Nanobody design against the ribosomal silencing factor RsfS

The target was the ribosomal silencing factor RsfS from Legionellales.

Target sequence: MSEQPLLLKKLVKALDDNQAIDIVTINVTQQTSVTDYMVICSGRSSRHVKAIAELVIEKMKAEGLKALSQNGLETGEWVLVDFGDFVLHVMLADIRSFYNLEGLWQNPSNN

Starting nanobody, numbered sequentially along the chain: QVQLQESGGGLVQAGGSLRLTCALSERLDSGFRVGWFRQPPGKEREFVASLSLSDGSTHYTDSVKGRFTISRDNAENTLYLQMNSLKTEDTAVYYCAAGFILYGGPDPGYLYWGQGTQVTVSS

Backbone model:
């Protein structure tokens, strides 16, 4: 629990170090018990999205936070990584815009 | 995290019916989409049906429209797939799944998956 703010900062730094675009963190604890933070970013291409996800998974493992599951690595269009307290979304920009996860989760009272 | 567990699979004759059940370890509400996927023998996993927990909208792959119905029971934290008029091509391992998705259709955004239940439709 007390390590969560530090681990979230490390996740955001790992994304930034791998050139992830428009990194957004959303606290979702008021909407669901499934996870605490949704972390959303974009890559320039499917190969970049896949690379961000793979490298960040390895970096966070070295920091003591193993991914519990993942989906979407094979296509690189929308990769989801379950870190437990955080769920990471690495997306192509047009996929991110279409699904609008930020609109859904940033404003819980509007749903 | 949410854990999902399918049950209700089995052997059924063509033309028959079967109801699959998916138990969820956490209550899911607005902001989630739940769904059913299947993996036929020797093929990749494919989309079957989804249900938005935000607005109740459903989507079905063309081959199951009119035969399969996705639904849920909030009181029991359970997702269902009612399968009627079963065909031999419906034979597959069926998976339930959940994701952080607002919109319908076959989405790539499913993160949480069950272990699967076998459905075998004999001629």
């Amino acid at each position: 629990m007390s390590e969560q703010p530090l681990l979230l900062k490390k996740l955001v730094k790992a994304l930034d170090d791998n050139q992830a675009i428009d990194i957004v963190t959303i606290n979702v604890t008021q909407q669901t018990s499934v996870t605490d933070y949704m972390v959303i970013c974009s890559g320039r291409s499917s190969r970049h999205v896949k690379a961000i996800a793979e490298l960040v998974i390895e970096k966070m493992k070295a920091e003591g936070l193993k991914a519990l599951s993942q989906n979407g690595l094979e296509t690189g269009e929308w990769v989801l990584v379950d870190f437990g307290d955080f769920v990471l979304h690495v997306m192509l920009a047009d996929i991110r815009s279409f699904y609008n996860l930020e609109g859904l989760w940033q404003n819980p009272s509007n749903n | 995290q949410v854990q999902l567990q399918e049950s209700g699979g089995g052997l059924v004759q063509a033309g028959g019916s079967l109801r699959l059940t998916c138990a969820l370890s956490e209550r899911l509400d607005s902001g989630f989409r739940v769904g059913w996927f299947r993996q036929p023998p020797g093929k990749e996993r494919e989309f079957v049906a989804s249900l938005s927990l935000s607005d109740g909208s459903t989507h079905y792959t063309d081959s199951v429209k009119g035969r399969f119905t996705i639904s849920r029971d909030n009181a029991e934290n359970t997702l269902y797939l009612q399968m009627n008029s079963l065909k031999t091509e419906d034979t597959a391992v069926y998976y339930c799944a959940a994701g952080f998705i607002l919109y319908g259709g076959p989405d790539p955004g499913y993160l949480y998956w069950g272990q699967g239940t076998q459905v075998t439709v004999s001629s």

All structures and effects described here were computed, and none was confirmed by experiment.

Given Tyr103→Val and Leu111→Gln in the binder's CDR3, the model expected greatly diminished binding relative to the starting design. Tyr103 had rested against the target's Phe98 and Tyr99, and Leu111 against its Gln70, Leu80, Asp82 and Val87. No reliable pose emerged, but lost aromatic surface or a polar amide on a partly hydrophobic patch could have been responsible.

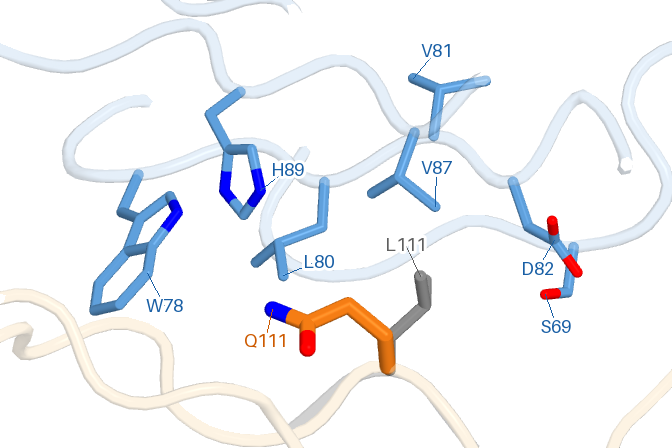
Leu111→Gln, overlaid on the earlier pose near target Leu80, Asp82 and Val87, with the old side chain gray, the new one orange and target residues blue. Each close-up shows one of several predicted models, with close polar atoms joined by dashes; the description keeps to bonds found in a majority of the models.

With Pro106→Ser and Pro108→Leu in CDR3, predicted binding was stronger than for the starting design. Ser106 grazed target Tyr99, where proline had made no steady contact. Leu108 kept the packing on target Trp78 but lost a backbone hydrogen bond to Asn71, and binder Asp107 let go of Tyr99. These contacts did not explain the gain, though removing the prolines may have relaxed the loop. This candidate became the current lead.

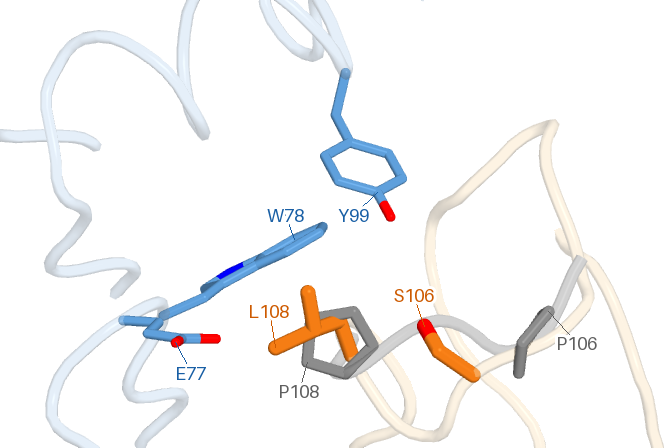
Pro106→Ser and Pro108→Leu beside target Glu77, Trp78 and Tyr99.

Introducing Ser106→Arg and Leu111→Phe sharply lowered predicted binding. Ser106 had only skimmed target Tyr99, while Leu111 had fitted against the target's strand residues Leu80, Asp82 and Val87. Either larger side chain might have crowded the interface, but the model gave no dependable pose to check.

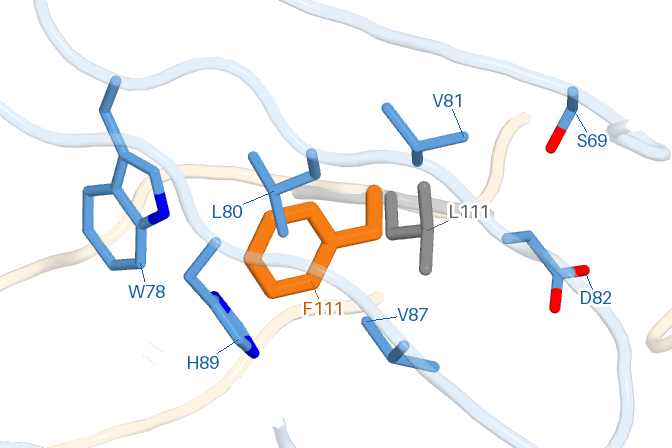
Leu111→Phe, overlaid on the earlier pose near target Leu80, Asp82 and Val87.

Once Phe32→Trp in CDR1 and Leu111→Ile were made, the modelled interaction was undermined. Trp32 retained the target's Val34 and Trp105 but lost its Thr32. Ile111 kept leucine's partners, while binder Phe100 lost target Val87 and binder Glu26 gained packing on target Val34. Even conservative changes of shape appeared to disturb the fit.

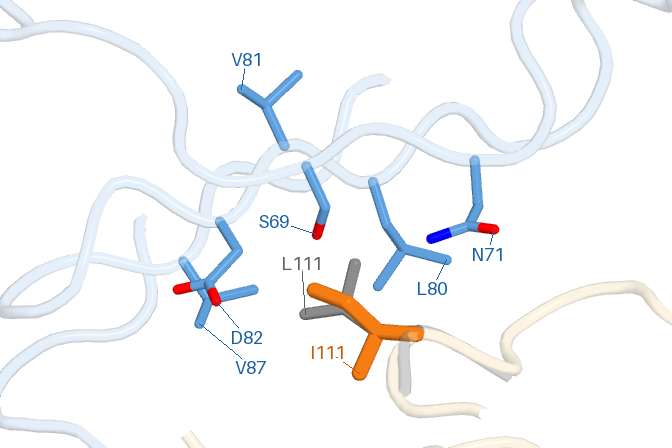
Leu111→Ile beside target Leu80, Asp82 and Val87.

Given Ser30→Ile in CDR1 and Phe100→Glu in CDR3, the model expected far poorer binding. Ser30 had merely brushed target Trp105, whereas Phe100 had sat among the target's Met38, Val87, His89 and Trp105. No pose was reliable, but placing a carboxylate in that largely hydrophobic pocket seemed the likelier cause.

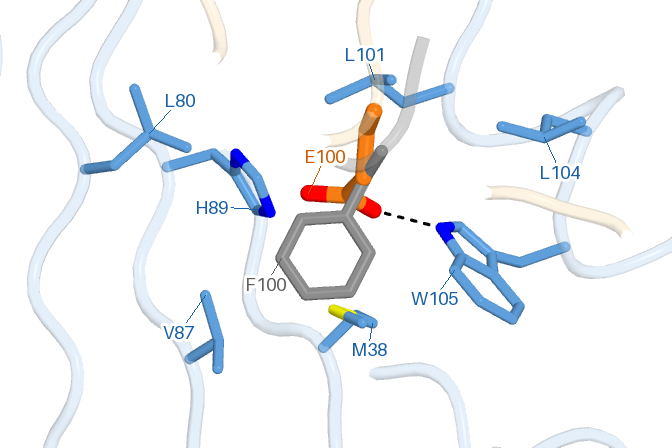
Phe100→Glu amid target Met38, Val87, His89 and Trp105.

With Tyr103→Glu, Leu108→Pro and Leu111→Ile in place, predicted binding was much weaker than for the current lead. Glu103 left the target's Phe98 for hydrogen bonds with its Asn100 and the Tyr99 backbone. Pro108 packed on target Trp78 and Tyr99, and Ile111 traded target Val87 for Val81 and a backbone hydrogen bond to Ser69. Binder Leu102 took over Trp78 and Tyr99 from Ile101. The loop had apparently shifted, and its new bonds did not compensate.

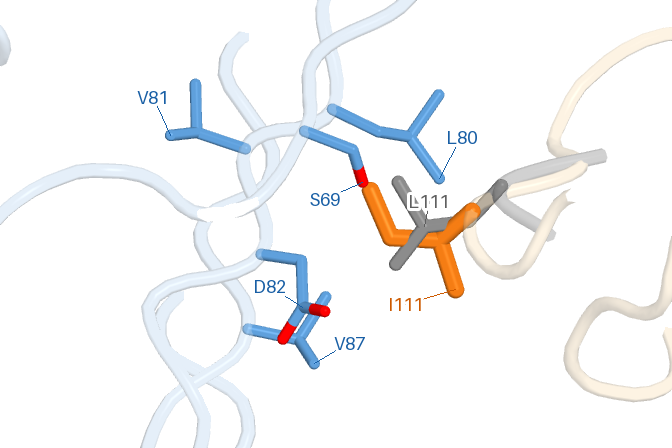
Leu111→Ile beside target Ser69, Leu80, Val81, Asp82 and Val87.

Introducing Ile101→Gly and Tyr103→Arg in CDR3 raised predicted binding. Gly101 gave up isoleucine's packing on target Trp78 and Tyr99, but binder Phe100 now reached Trp78, and binder Leu102 formed a backbone-to-backbone hydrogen bond with Tyr99. Arg103 still lay against target Phe98 and Tyr99 and added a hydrogen bond to the Phe98 backbone. Glycine may have let the loop settle closer, while arginine offered both a long packing surface and a polar tip. The pair was carried forward in the current lead.

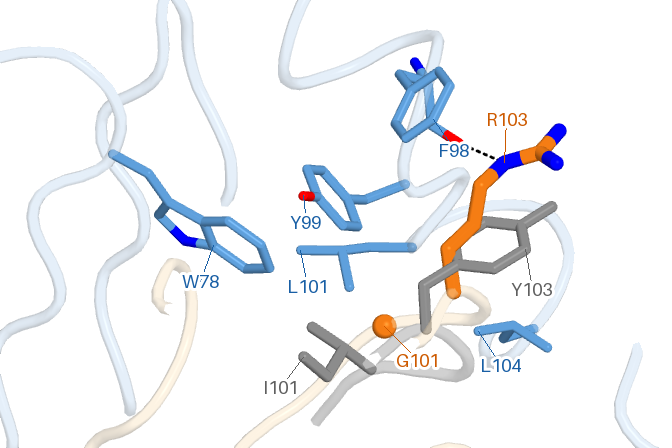
Ile101→Gly and Tyr103→Arg beside target Trp78, Phe98 and Tyr99.

Once Arg33→Lys in CDR1 and Phe100→Ala were made, the modelled interaction was severely undermined. Arg33 had made no steady target contact, while Phe100 had filled the space among the target's Met38, Trp78, Leu80, Val87, His89 and Trp105. Alanine would presumably have left a cavity there, although no trustworthy pose was obtained.

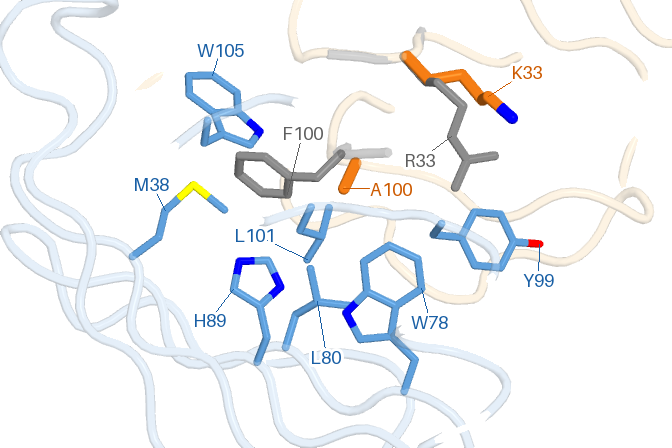
Phe100→Ala and Arg33→Lys, overlaid on the earlier pose near target Met38, Trp78, His89 and Trp105.

Given Ser30→Thr in CDR1 with Gly109→Ile and Tyr112→Phe in CDR3, the model expected greatly diminished binding. Ser30 had been at the edge of target Trp105, Gly109 had grazed target Trp78 and Leu80, and Tyr112 had packed on target Val34. The pose was uncertain, but adding a branched side chain in place of glycine was the most drastic change.

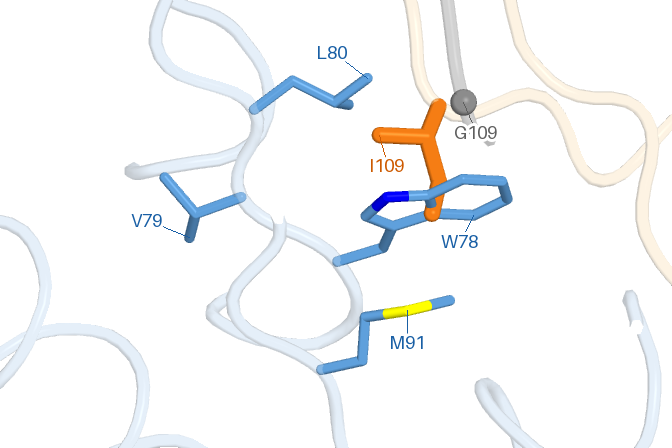
Gly109→Ile, overlaid on the earlier pose near target Trp78, Val79 and Leu80.

With Phe100→His and Tyr110→Asn in CDR3, predicted binding was far weaker than for the current lead. Histidine offered a smaller, more polar ring to the hydrophobic pocket. Tyr110 had bonded to target Asn71 through its backbone, which asparagine could in principle also do. That pointed tentatively to position 100, with no reliable pose to confirm it.

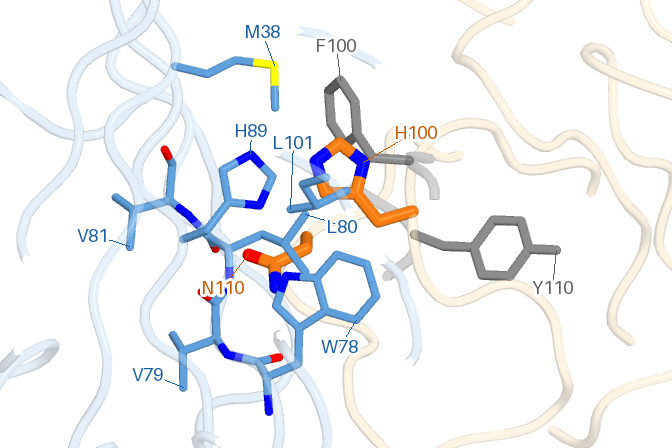
Phe100→His and Tyr110→Asn, overlaid on the earlier pose near target Met38, Trp78, Leu80 and His89.

Introducing Gly109→Ile and Tyr112→Ile lowered predicted binding drastically. The model again could not place the binder with any certainty. The recurrence of Ile109 suggested little room beside target Trp78 and Leu80, or a loop turn that required glycine. However, both candidates had also altered Tyr112, which packed on target Val34.

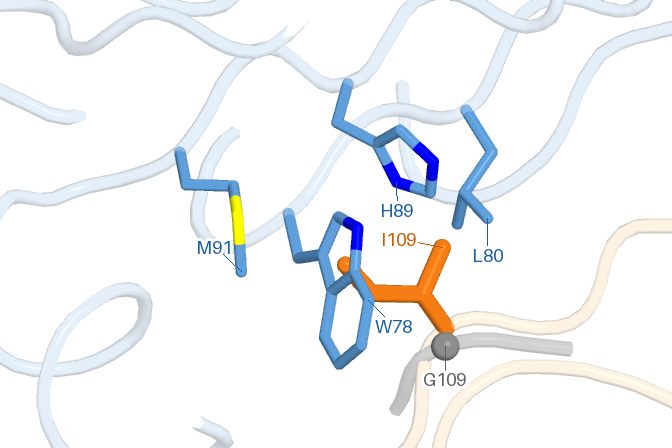
Gly109→Ile, overlaid on the earlier pose near target Trp78, Leu80, His89 and Met91.

Once Gly31→His in CDR1 and Leu108→Met were made, the modelled interaction was greatly weakened. His31 packed on the target's Gln31, Leu104 and Trp105, where glycine had made only glancing contact, and Met108 extended from target Trp78 to Glu77 and Tyr99. Binder Leu102, however, lost its backbone hydrogen bond to Tyr99. The added bulk may have kept the loops from seating properly.

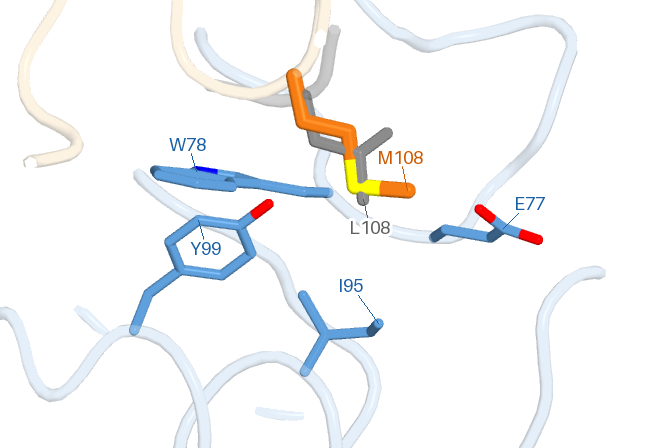
Leu108→Met beside target Glu77, Trp78, Ile95 and Tyr99.

Given Phe32→Ala and Gly101→Asn, the model expected much poorer binding. Ala32 lost all of the ring's packing on the target's Thr32, Val34 and Trp105. Asn101 pressed on target Tyr99, while binder Phe100 lost Trp78. The backbone bonds from binder Gln1 to target Val34 and from binder Leu102 to Tyr99 also disappeared. Both loops seemed to have loosened, despite a new hydrogen bond from binder Tyr112 to target Asp82.

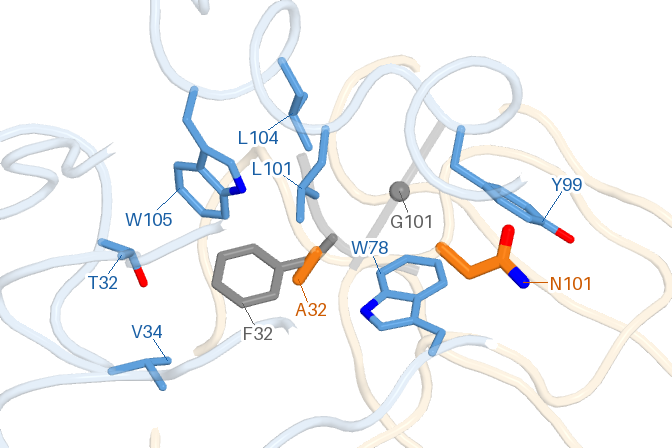
Phe32→Ala and Gly101→Asn beside target Thr32, Val34, Tyr99 and Trp105.

With Asp29→Ser and Val34→Leu in CDR1 and Leu102→Pro in CDR3, predicted binding was stronger than for the current lead. Ser29 made a hydrogen bond to the backbone of target Gln31, where aspartate had made no steady contact. Binder position 34 stayed out of the interface. Pro102 only brushed target Tyr99 and Leu104, giving up leucine's backbone bond and packing. The serine bond or a stiffer CDR3 might have outweighed that loss. All three replacements passed into the current lead.

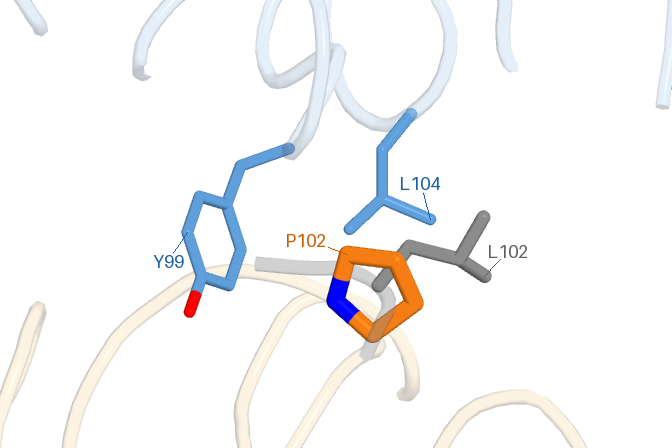
Leu102→Pro beside target Tyr99 and Leu104.

Introducing Ser30→Tyr and Phe32→Leu markedly lowered predicted binding. Tyr30, like serine, only skimmed the target, and Leu32 kept the target's Trp105 but lost its Thr32 and Val34. Binder Gln1 lost hydrogen bonds to target Val34 and Asp82, and binder Gly31 lost one to Trp105. Leucine was probably too small to bridge the patch that phenylalanine had covered.

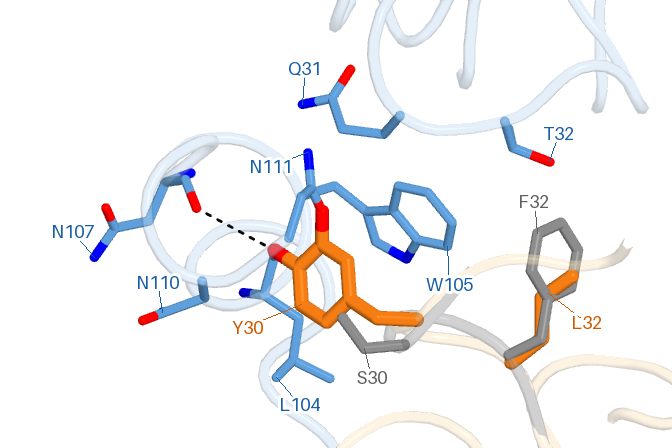
Ser30→Tyr and Phe32→Leu beside target Gln31, Thr32, Leu104 and Trp105.

Once Phe32→Met, Gly101→Met and Gly109→Leu were made, the modelled interaction was badly undermined. The candidate removed the ring from the target's Thr32, Val34 and Trp105, and added bulk where Gly101 had grazed target Leu101 and Leu104 and Gly109 had grazed Trp78 and Leu80. No convincing pose remained, and any of these changes could have contributed.

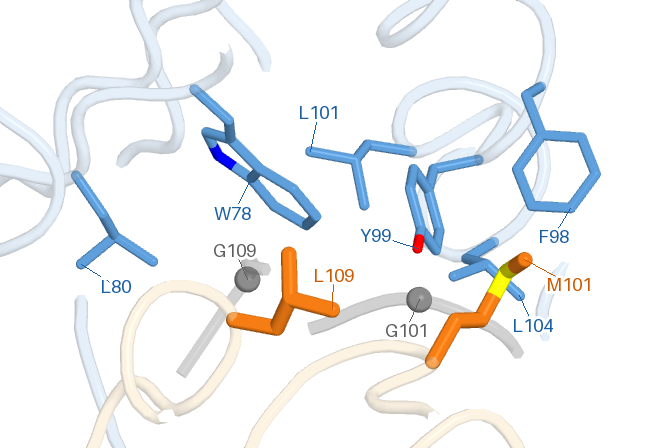
Gly101→Met and Gly109→Leu, overlaid near target Trp78, Leu80, Leu101 and Leu104.

Given Arg33→Lys and Phe100→Leu, the model expected greatly diminished binding. Lys33 lost arginine's slight contact with target Trp78 and Tyr99. Leu100 still touched the target's Met38, Leu80 and His89 but no longer reached Val87 or Trp105, and binder Gly31 lost its bond to Trp105. Hydrophobicity alone seemed insufficient in this pocket, although the lysine may have shared responsibility.

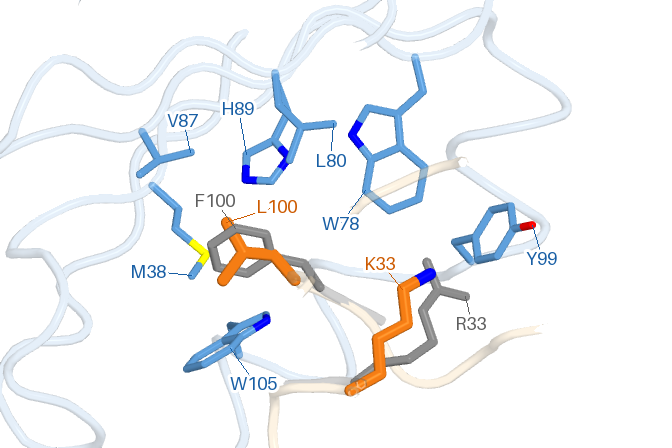
Phe100→Leu and Arg33→Lys beside target Met38, Leu80, Val87, His89 and Trp105.

With Gly31→Leu, Tyr110→Leu and Leu111→Tyr in place, predicted binding was far weaker than for the current lead. The binder adopted a different pose. Position 31 moved from target Trp105 to Asn71 and Trp78, and position 110 lost its backbone bond to Asn71. Tyr111 left leucine's patch, packing on the target's Met38, Leu101, Leu104 and Trp105 and hydrogen bonding to His89. An aromatic ring thus reached the pocket Phe100 had used, but apparently at the expense of the surrounding fit.

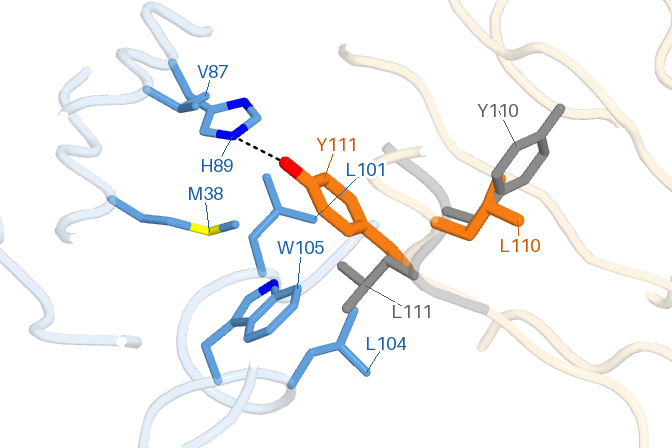
Leu111→Tyr and Tyr110→Leu near target Met38, His89, Leu104 and Trp105, with the old binder overlaid on the new pose.

Introducing Glu26→Tyr in CDR1 with Gly109→Leu and Leu111→Arg steeply lowered predicted binding. The replacements removed the carboxylate that had hydrogen bonded to target Ser33, added bulk beside target Trp78 and put a charge where leucine had packed on target Leu80 and Val87. With no dependable pose, their effects could not be separated.

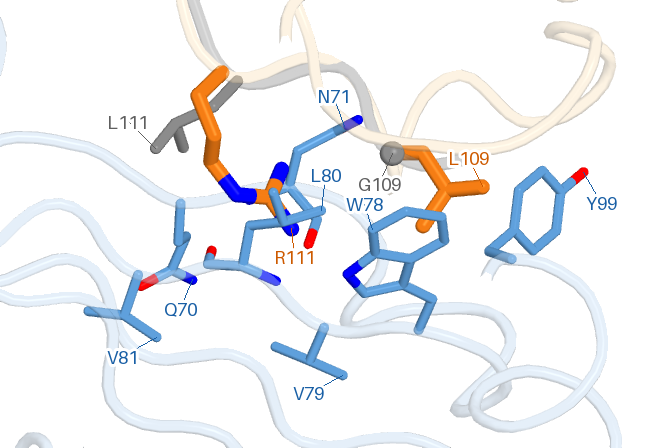
Leu111→Arg and Gly109→Leu, overlaid on the earlier pose near target Gln70, Asn71, Trp78 and Leu80.

The best design carried Asp29→Ser, Val34→Leu, Ile101→Gly, Leu102→Pro, Tyr103→Arg, Pro106→Ser and Pro108→Leu. It was predicted to bind far better than the starting nanobody, with a confidently modelled interface.

Final sequence: QVQLQESGGGLVQAGGSLRLTCALSERLSSGFRLGWFRQPPGKEREFVASLSLSDGSTHYTDSVKGRFTISRDNAENTLYLQMNSLKTEDTAVYYCAAGFGPRGGSDLGYLYWGQGTQVTVSS

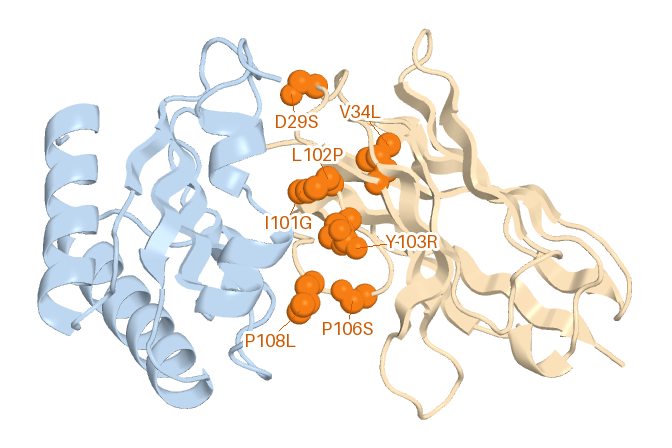
The whole final complex, with the target pale blue, the binder pale orange and side chains that differ from the start as orange spheres.

The predictions favored keeping three hydrophobic anchors on the binder. Phe100 filled the pocket formed by the target's Met38, Leu80, Val87, His89 and Trp105. Phe32 bridged the target's Thr32, Val34 and Trp105, and Leu111 covered its Gln70, Leu80, Asp82 and Val87. Every candidate that altered an anchor fared worse in the model, even with similar side chains. Replacements were never tested singly, so these preferences rested on recurring patterns.

Around the anchors, the model favored binder Arg103 along target Phe98 and Tyr99, Leu108 on target Trp78 and Tyr112 on target Val34. Polar groups held the rim, with binder Ser29 bonding to target Gln31, Glu26 to Ser33, Ser106 to Tyr99, and framework Gln1 to Val34 and Asp82. The backbones of binder Gly31 and Tyr110 bonded to target Trp105 and Asn71, respectively. The predictions argued against resizing the anchors, making them polar or charged, or adding bulk at binder glycines 31, 101 and 109. They favored a snug fit at the anchors, with changes confined to the loop positions around them.